The target is a glyoxalase/bleomycin resistance protein/dioxygenase domain from Rhodobacterales.

Target sequence: MAEPVTKTVTVPLTPERAFRLFTEEMASWWPLDRHAVSAEDGGAKDVTVPAEIGAQIFETTPSGKKVPWGRVTEHRPGHRFATSWHPGRPEAEATQVEVTFDAVADGTRVTLVHSGWQALGAQQTSLRDQYQNGWDTVFVQLFAAQARRCALEPTH

Starting binder: SNKKDENELNFDIEILENKEKGQLIVAVFLKKNGKSAVLAAILDKKMSFEEKLKEAKKRIKEEIKDVKKIIGLEVDKKDLKKIFKKIKKELKKR

In silico complex, binder last:
Amino acid sequence: MAEPVTKTVTVPLTPERAFRLFTEEMASWWPLDRHAVSAEDGGAKDVTVPAEIGAQIFETTPSGKKVPWGRVTEHRPGHRFATSWHPGRPEAEATQVEVTFDAVADGTRVTLVHSGWQALGAQQTSLRDQYQNGWDTVFVQLFAAQARRCALEPTH
Amino acid sequence: SNKKDENELNFDIEILENKEKGQLIVAVFLKKNGKSAVLAAILDKKMSFEEKLKEAKKRIKEEIKDVKKIIGLEVDKKDLKKIFKKIKKELKKR
């Protein structure tokens, strides 16, 4: 059974602001031209992360087609976000993504855990390794960079 | 432990200024053996250079301990000295 993928960044935002950036503002940092189900078909123009438990996370194509990524399983602003995760795969093969937000002295430690690899059967090790590399780009590099940019914005 | 060229820590430093709050944001990027993390320290610009450096070292050292616990990314003393040297150089540009 493949072990969870765990990634962590410390960002110079409050837990509540980091939570909004990760969820409501995902389109501002997610590379929709490369890391989307529709990447090879013109890409996605948007991604939607709803607050309601059981609602779908989905990308939206330029033609308006909605393509699911998962379903929200936890939504606790400033504390915890969790979702099933199956972009480009059937919901029966969904994994689980959990994100926690912990206040630290000068900001927020954001920790992402991707687990539930047994749902992928024989492919679990290879897909886990691919997701591990993808999270380095999407979460460690791009989310954290956008958080630093947000920290520089005037509060007026 | 023996060091190989292929097992070296890759790191980078970025310092950003928040003029409104009078703060510097020190970001430290770490990558080693497929593991990566971003560390951060926030410094008051009114602090002296020496106090800024001391505070940044303290905060980054604390975060390195946490990163080891969370993802198993290890930073040995030689690499820590290199990180601190780079932080010092970047802070001097301010």

Every structure and outcome described here is a model's prediction, and none has been measured in an experiment.

## Valine to serine at 38

What does V38S do to the starting binder? Predicted affinity rises sharply, and this mutant becomes the incumbent.

V38, on the binder's third strand, rests against the target's V9 and hydrogen-bonds backbone to backbone with T10. Serine keeps both interactions and adds a hydrogen bond to the target's R148. That bond may explain the gain, since valine's side chain has nothing polar to offer an arginine.

Elsewhere in the binder, F29 shifts from the target's R148 to V140 and Q141, I42 gains a backbone hydrogen bond to D106, and E14 loses its salt bridge with R148.

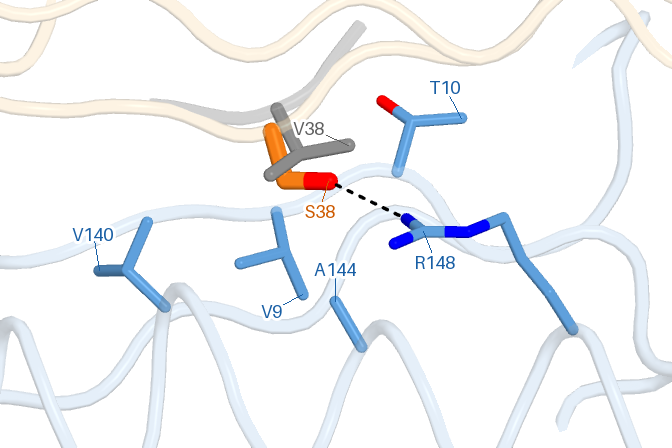
V38S beside the target's V9, T10 and R148, with the old side chain in gray, the new one in orange and target residues in blue. Throughout, dashed lines are the polar contacts of just the one model drawn; the text counts only contacts that most of the models share.

## Positions 20, 25 and 40

How does E20D+I25Y+A40R compare? It scores far below the incumbent, which keeps its place.

In the incumbent, loop residue E20 touches the target's P154 and hydrogen-bonds to the backbone of T155. The binder's strand residues I25 and A40 lie against P12 and T10, respectively. The mutant cannot be placed reliably on the target, so its contacts are unknown. Tyrosine and arginine may crowd the interface, but no single mutation can be blamed.

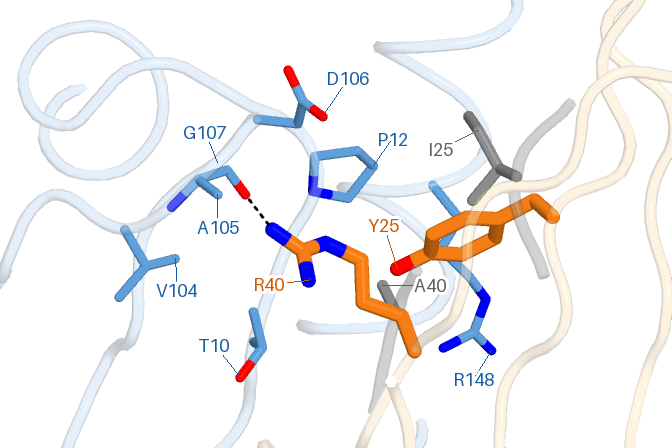
A40R and I25Y near the target's T10, P12, D106 and R148.

## Positions 16, 20 and 66

What about L16M+E20R+D66G? Predicted binding is much weaker, and the mutations are dropped.

M16 keeps leucine's contacts with the target's R148 and L152. R20 hydrogen-bonds to T155 but gives up P154. On the binder's second helix, G66 loses the salt bridge that aspartate makes with the target's R109, and A40 also comes away from T10. Trading a charge pair for a glycine, which tends to destabilize helices, is a plausible cost, though it is not tested alone.

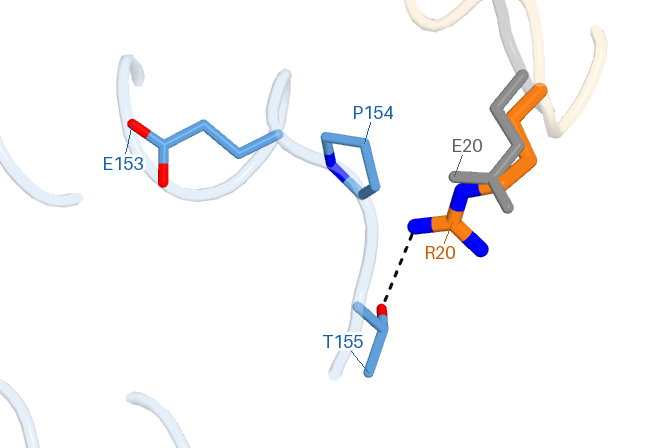
E20R alongside the target's E153, P154 and T155.

## Arginine to lysine at 59

Does R59K make a difference? It gives a better predicted binder, and the new incumbent carries V38S+R59K.

R59, on the second helix, forms a salt bridge with the target's D106. Lysine keeps the bridge and also nestles against that aspartate, while the binder's E63 is no longer close to D106. The gain may come from keeping the attraction while easing the repulsion between two acidic side chains.

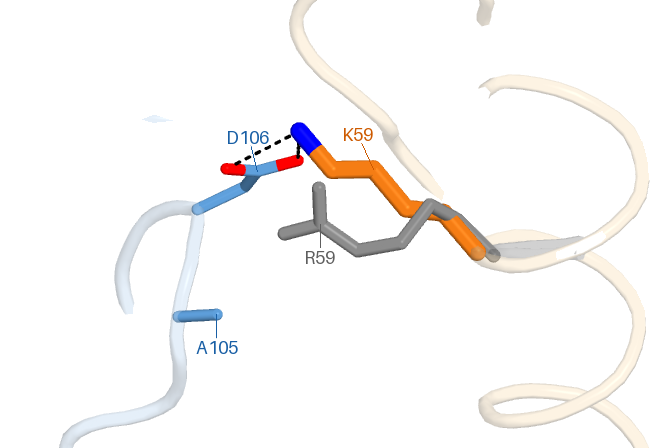
R59K with the target's A105 and D106.

## Leucine to tyrosine at 16

What happens with L16Y? Predicted affinity falls steeply, so leucine stays.

On the first strand, both side chains lie against the target's R148 and L152. The binder gains backbone hydrogen bonds from G34 to K7 and from L39 to R148, and I71 picks up T8. However, I42 leaves the target's P12 and I70 leaves T8. The larger ring may nudge the binder into a poorer fit, although this mixed exchange does not explain so large a drop.

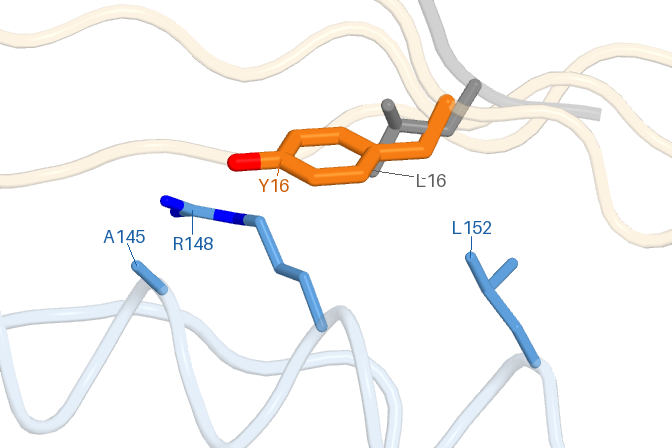
L16Y next to the target's A145, R148 and L152.

## Isoleucine to methionine at 42

How does I42M fare? It scores below the incumbent and is set aside.

Methionine keeps this third-strand position's contacts with the target's P12 and D106, including the backbone hydrogen bond. The binder's G34, S36 and A37 even gain contacts, while I70 loses the target's T8. The contacts give no clear reason for the decline, but isoleucine's branched side chain generally suits a strand better than flexible methionine does.

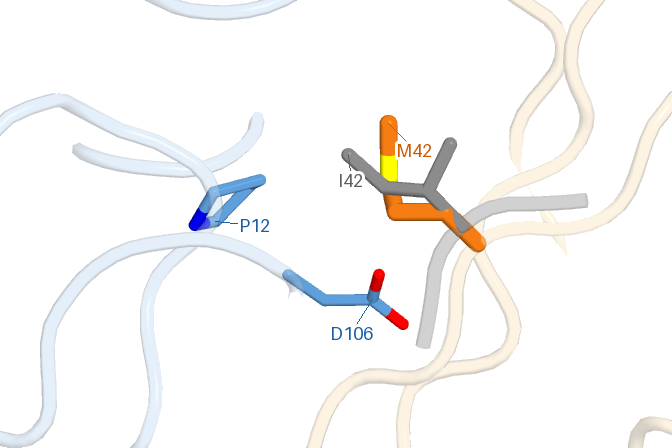
I42M with the target's P12 and D106.

## Positions 29, 39 and 70

Where does F29Y+L39I+I70E land? Predicted binding is weaker, leaving the incumbent unchanged.

Y29 still covers the target's V140 and Q141 and adds a hydrogen bond to D136, and the binder's E20 gains one to T155. Position 39 only grazes T10 with either side chain. On the second helix, I70 sits against the target's T8 and R109, whereas E70 makes only glancing contact and forms no salt bridge with that arginine. The lost packing could outweigh the new bonds, though the effects cannot be separated.

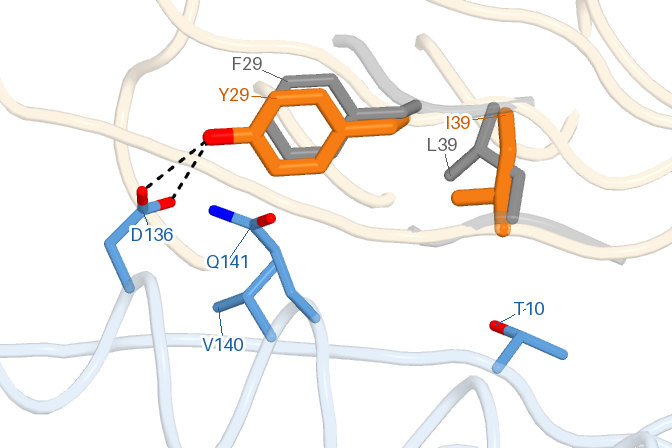
F29Y and L39I with the target's T10, D136, V140 and Q141.

## Positions 20, 36 and 59

What comes of E20N+S36H+K59H? The combination is predicted to be highly damaging and is not kept.

N20 loosens the loop's contact with the target's P154. H36 retains serine's hydrogen bond to D136 and leans on D136 and V140. H59, probably uncharged, replaces the salt bridge to D106 with a hydrogen bond, and the binder's E63 is again near that aspartate.

The binder also loses K31's salt bridge with D136 and S38's backbone pairing with T8. Poorer charge matching and a frayed strand pairing could both contribute.

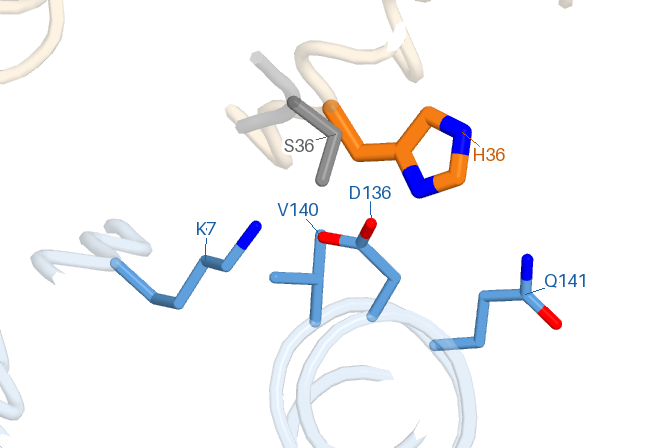
S36H among the target's K7, D136, V140 and Q141.

## Glutamate to aspartate at 20

What does E20D do on its own? It is predicted to be tolerated, with no clear gain, so the incumbent stays.

The shorter side chain keeps its charge but only skims the target's P154, suggesting that this contact contributes little. It also points to I25Y, A40R or both as the likelier trouble in the earlier E20D+I25Y+A40R mutant.

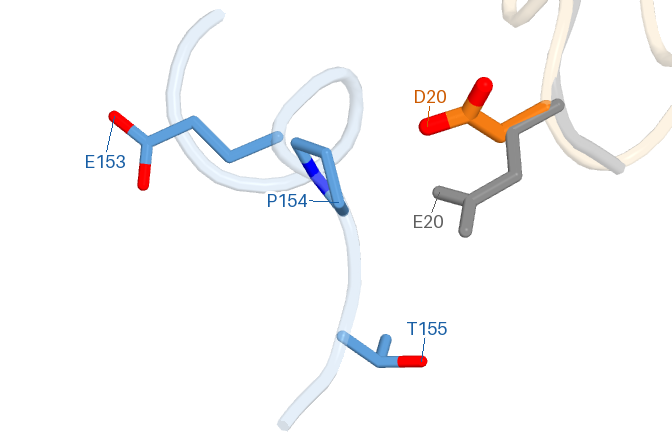
E20D near the target's E153, P154 and T155.

## Positions 20, 27 and 59

How does E20Y+A27M+K59L turn out? It is a far poorer predicted binder and goes no further.

In the incumbent, E20 touches the target's P154, second-strand A27 lies against R148, and K59 pairs with D106. The mutant has no dependable modelled position on the target. Leucine cannot form a salt bridge and methionine may crowd R148, but these are inferences from chemistry alone.

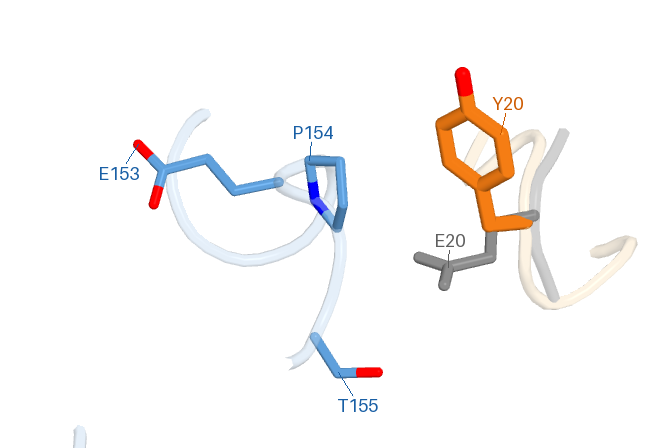
E20Y, overlaid on the incumbent's pose, with the target's E153, P154 and T155.

## Asparagine to tyrosine at 18

What is the effect of N18Y? Predicted affinity falls a long way, and asparagine is retained.

N18, on the first strand, hydrogen-bonds to the backbone of the target's A151 and touches L152. Tyrosine keeps only the L152 contact, and the binder's I70 also loses T8. A short amide seems well suited to reaching this helix's backbone, while tyrosine's hydroxyl probably extends too far to substitute.

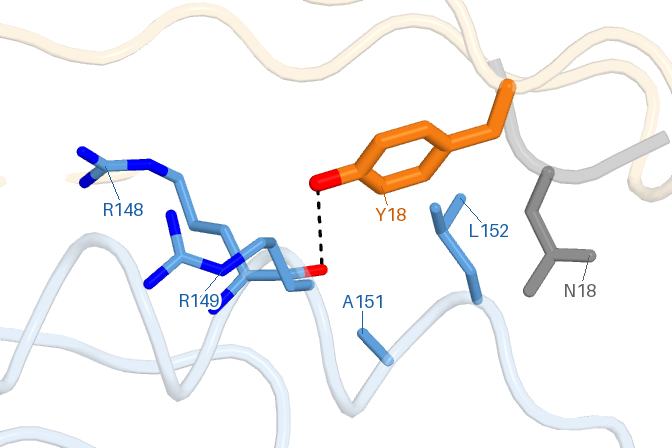
N18Y beside the target's R148, R149, A151 and L152.

## Positions 29, 42 and 70

And F29L+I42Q+I70T? This mutant scores far below the incumbent and is discarded.

L29 scarcely reaches the target's V140 and Q141, and T70 keeps T8 but loses R109. Q42 preserves isoleucine's contacts and adds a hydrogen bond to the backbone of D106, while the binder's G34 gains one to K7. As with the earlier mutant at 29 and 70, added hydrogen bonds may fail to make up for lost packing, though the individual effects are unknown.

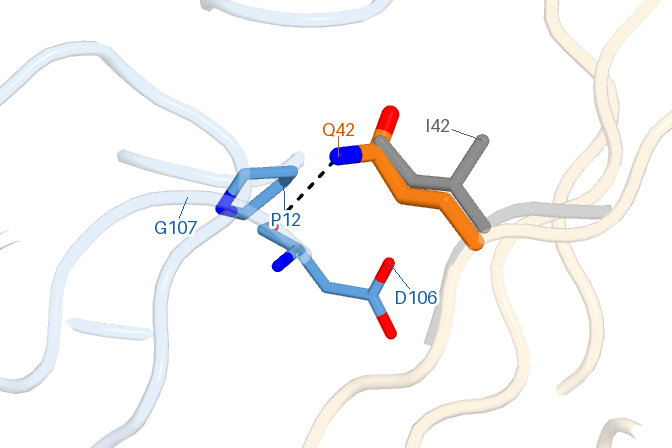
I42Q with the target's P12, D106 and G107.

## Glutamate to aspartate at 63

Does E63D change anything? Predicted binding is weaker, so glutamate remains.

From the second helix, E63 lies against the target's T10 and hydrogen-bonds to it. The shorter aspartate gives this up for a salt bridge with R109. That arginine already pairs with the binder's D66, so another acid may add less than the T10 contact provides.

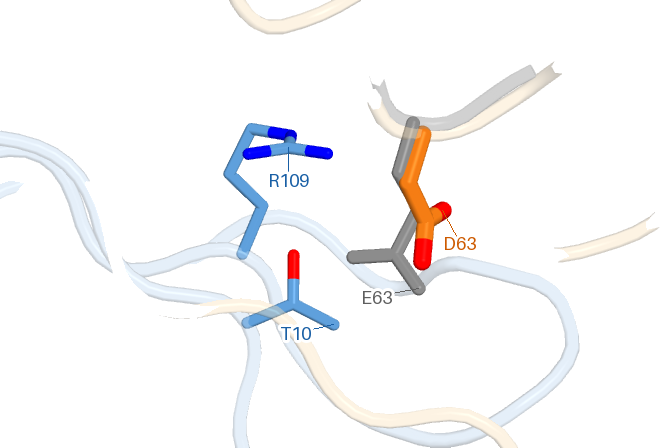
E63D with the target's T10 and R109.

## Positions 27, 40 and 71

What does A27G+A40M+I71T bring? Predicted affinity rises, and all three mutations join V38S+R59K in the new incumbent.

A40 only brushes the target's T10, P12 and D106, whereas M40 settles against them and V11. G27 largely withdraws from the target's R148, which now touches the binder's I25 and regains its salt bridge with E14. T71, on the second helix, keeps T6 and swaps K7 for T8.

The binder's L16 also reaches R149. In exchange, I42 loses P12 and its backbone bond to D106, and K59 keeps only its salt bridge. Methionine filling unused space is an appealing explanation, but the credit belongs to the set.

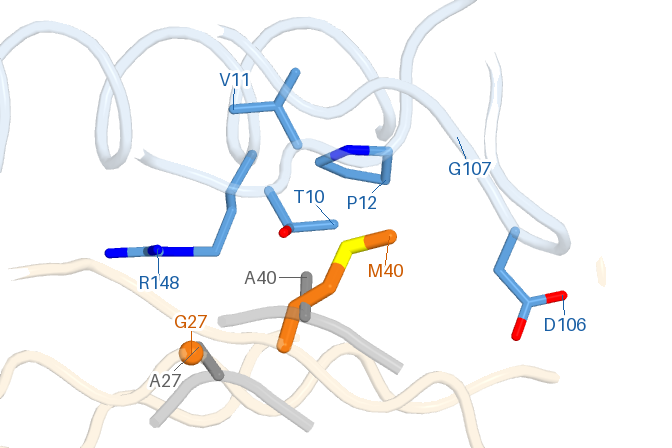
A40M and A27G with the target's T10, V11, P12, D106 and R148.

## Serine to glutamate at 38

How does S38E compare? Predicted affinity is essentially unchanged, and serine stays.

Glutamate preserves the backbone pairing with the target's T8 and T10 and the contact with V9. It also touches A144 and turns the hydrogen bond with R148 into a salt bridge. A polar partner for R148 seems to be enough, perhaps because the cost of shielding a charge from water offsets the extra attraction.

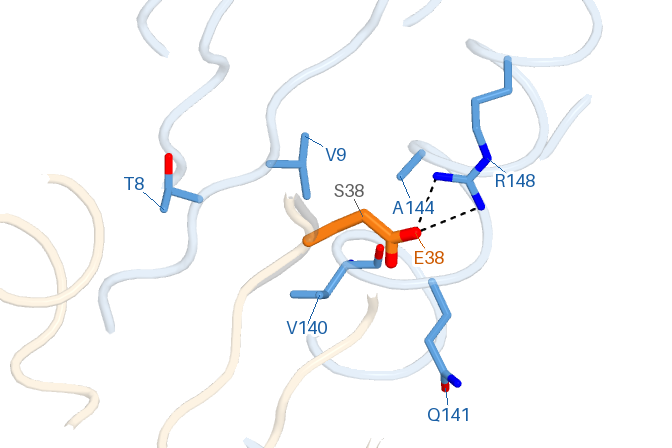
S38E among the target's T8, V9, A144 and R148.

## Isoleucine to valine at 13

Does I13V matter? It scores about level with the incumbent and is not adopted.

Neither side chain makes a lasting contact with the target, and both suit the binder's first strand. The binder's E20 gains a hydrogen bond to the backbone of the target's T155, with no evident benefit.

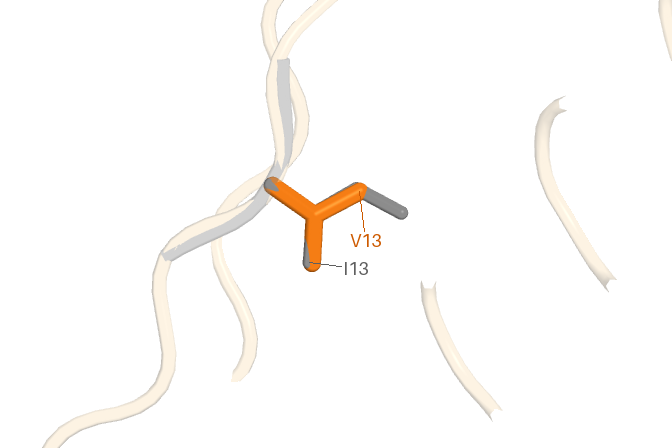
I13V, with no target residue near enough to be drawn.

## What the predictions favor

The best design carries A27G+V38S+A40M+R59K+I71T and is a far better predicted binder than the start, with a confidently modelled interface.

Final binder: SNKKDENELNFDIEILENKEKGQLIVGVFLKKNGKSASLMAILDKKMSFEEKLKEAKKKIKEEIKDVKKITGLEVDKKDLKKIFKKIKKELKKR

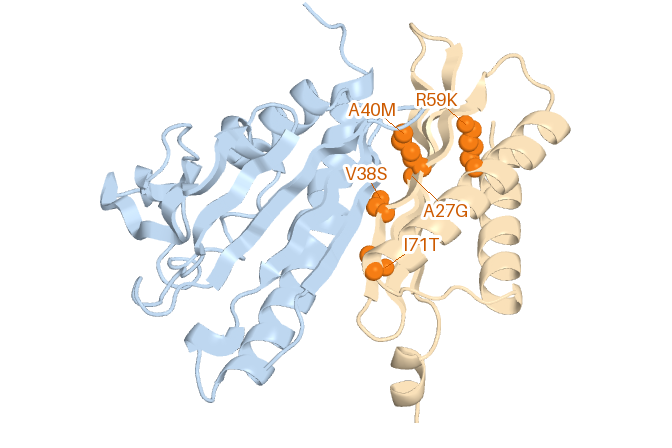
The final complex, with the target in pale blue, the binder in pale orange and side chains that differ from the start as orange spheres.

The predictions favor a binder whose third strand pairs with the target's backbone at T8 and T10. Binder position 38 does best with a polar partner for R148, either serine or glutamate. Isoleucine is preferred to methionine at 42, and methionine at 40 works in the company of G27 and T71.

Against the target's helices, the favored binder has leucine at 16 and asparagine at 18 to reach the backbone of A151. It also keeps F29 over V140 and Q141, with E14 and K31 pairing with R148 and D136, although these are not tested singly.

On the binder's second helix, the predictions favor lysine at 59 for the target's D106 and glutamate at 63 for T10. D66 and I70 both meet R109 and look worth keeping, on the evidence of combined mutants.

Conservative swaps at binder positions 13 and 20 are predicted to be tolerated. The changes to avoid are tyrosine at 16 or 18, a shorter acid at 63 and, less certainly, removing the charge at 59 or 66 or giving up packing at 29 and 70.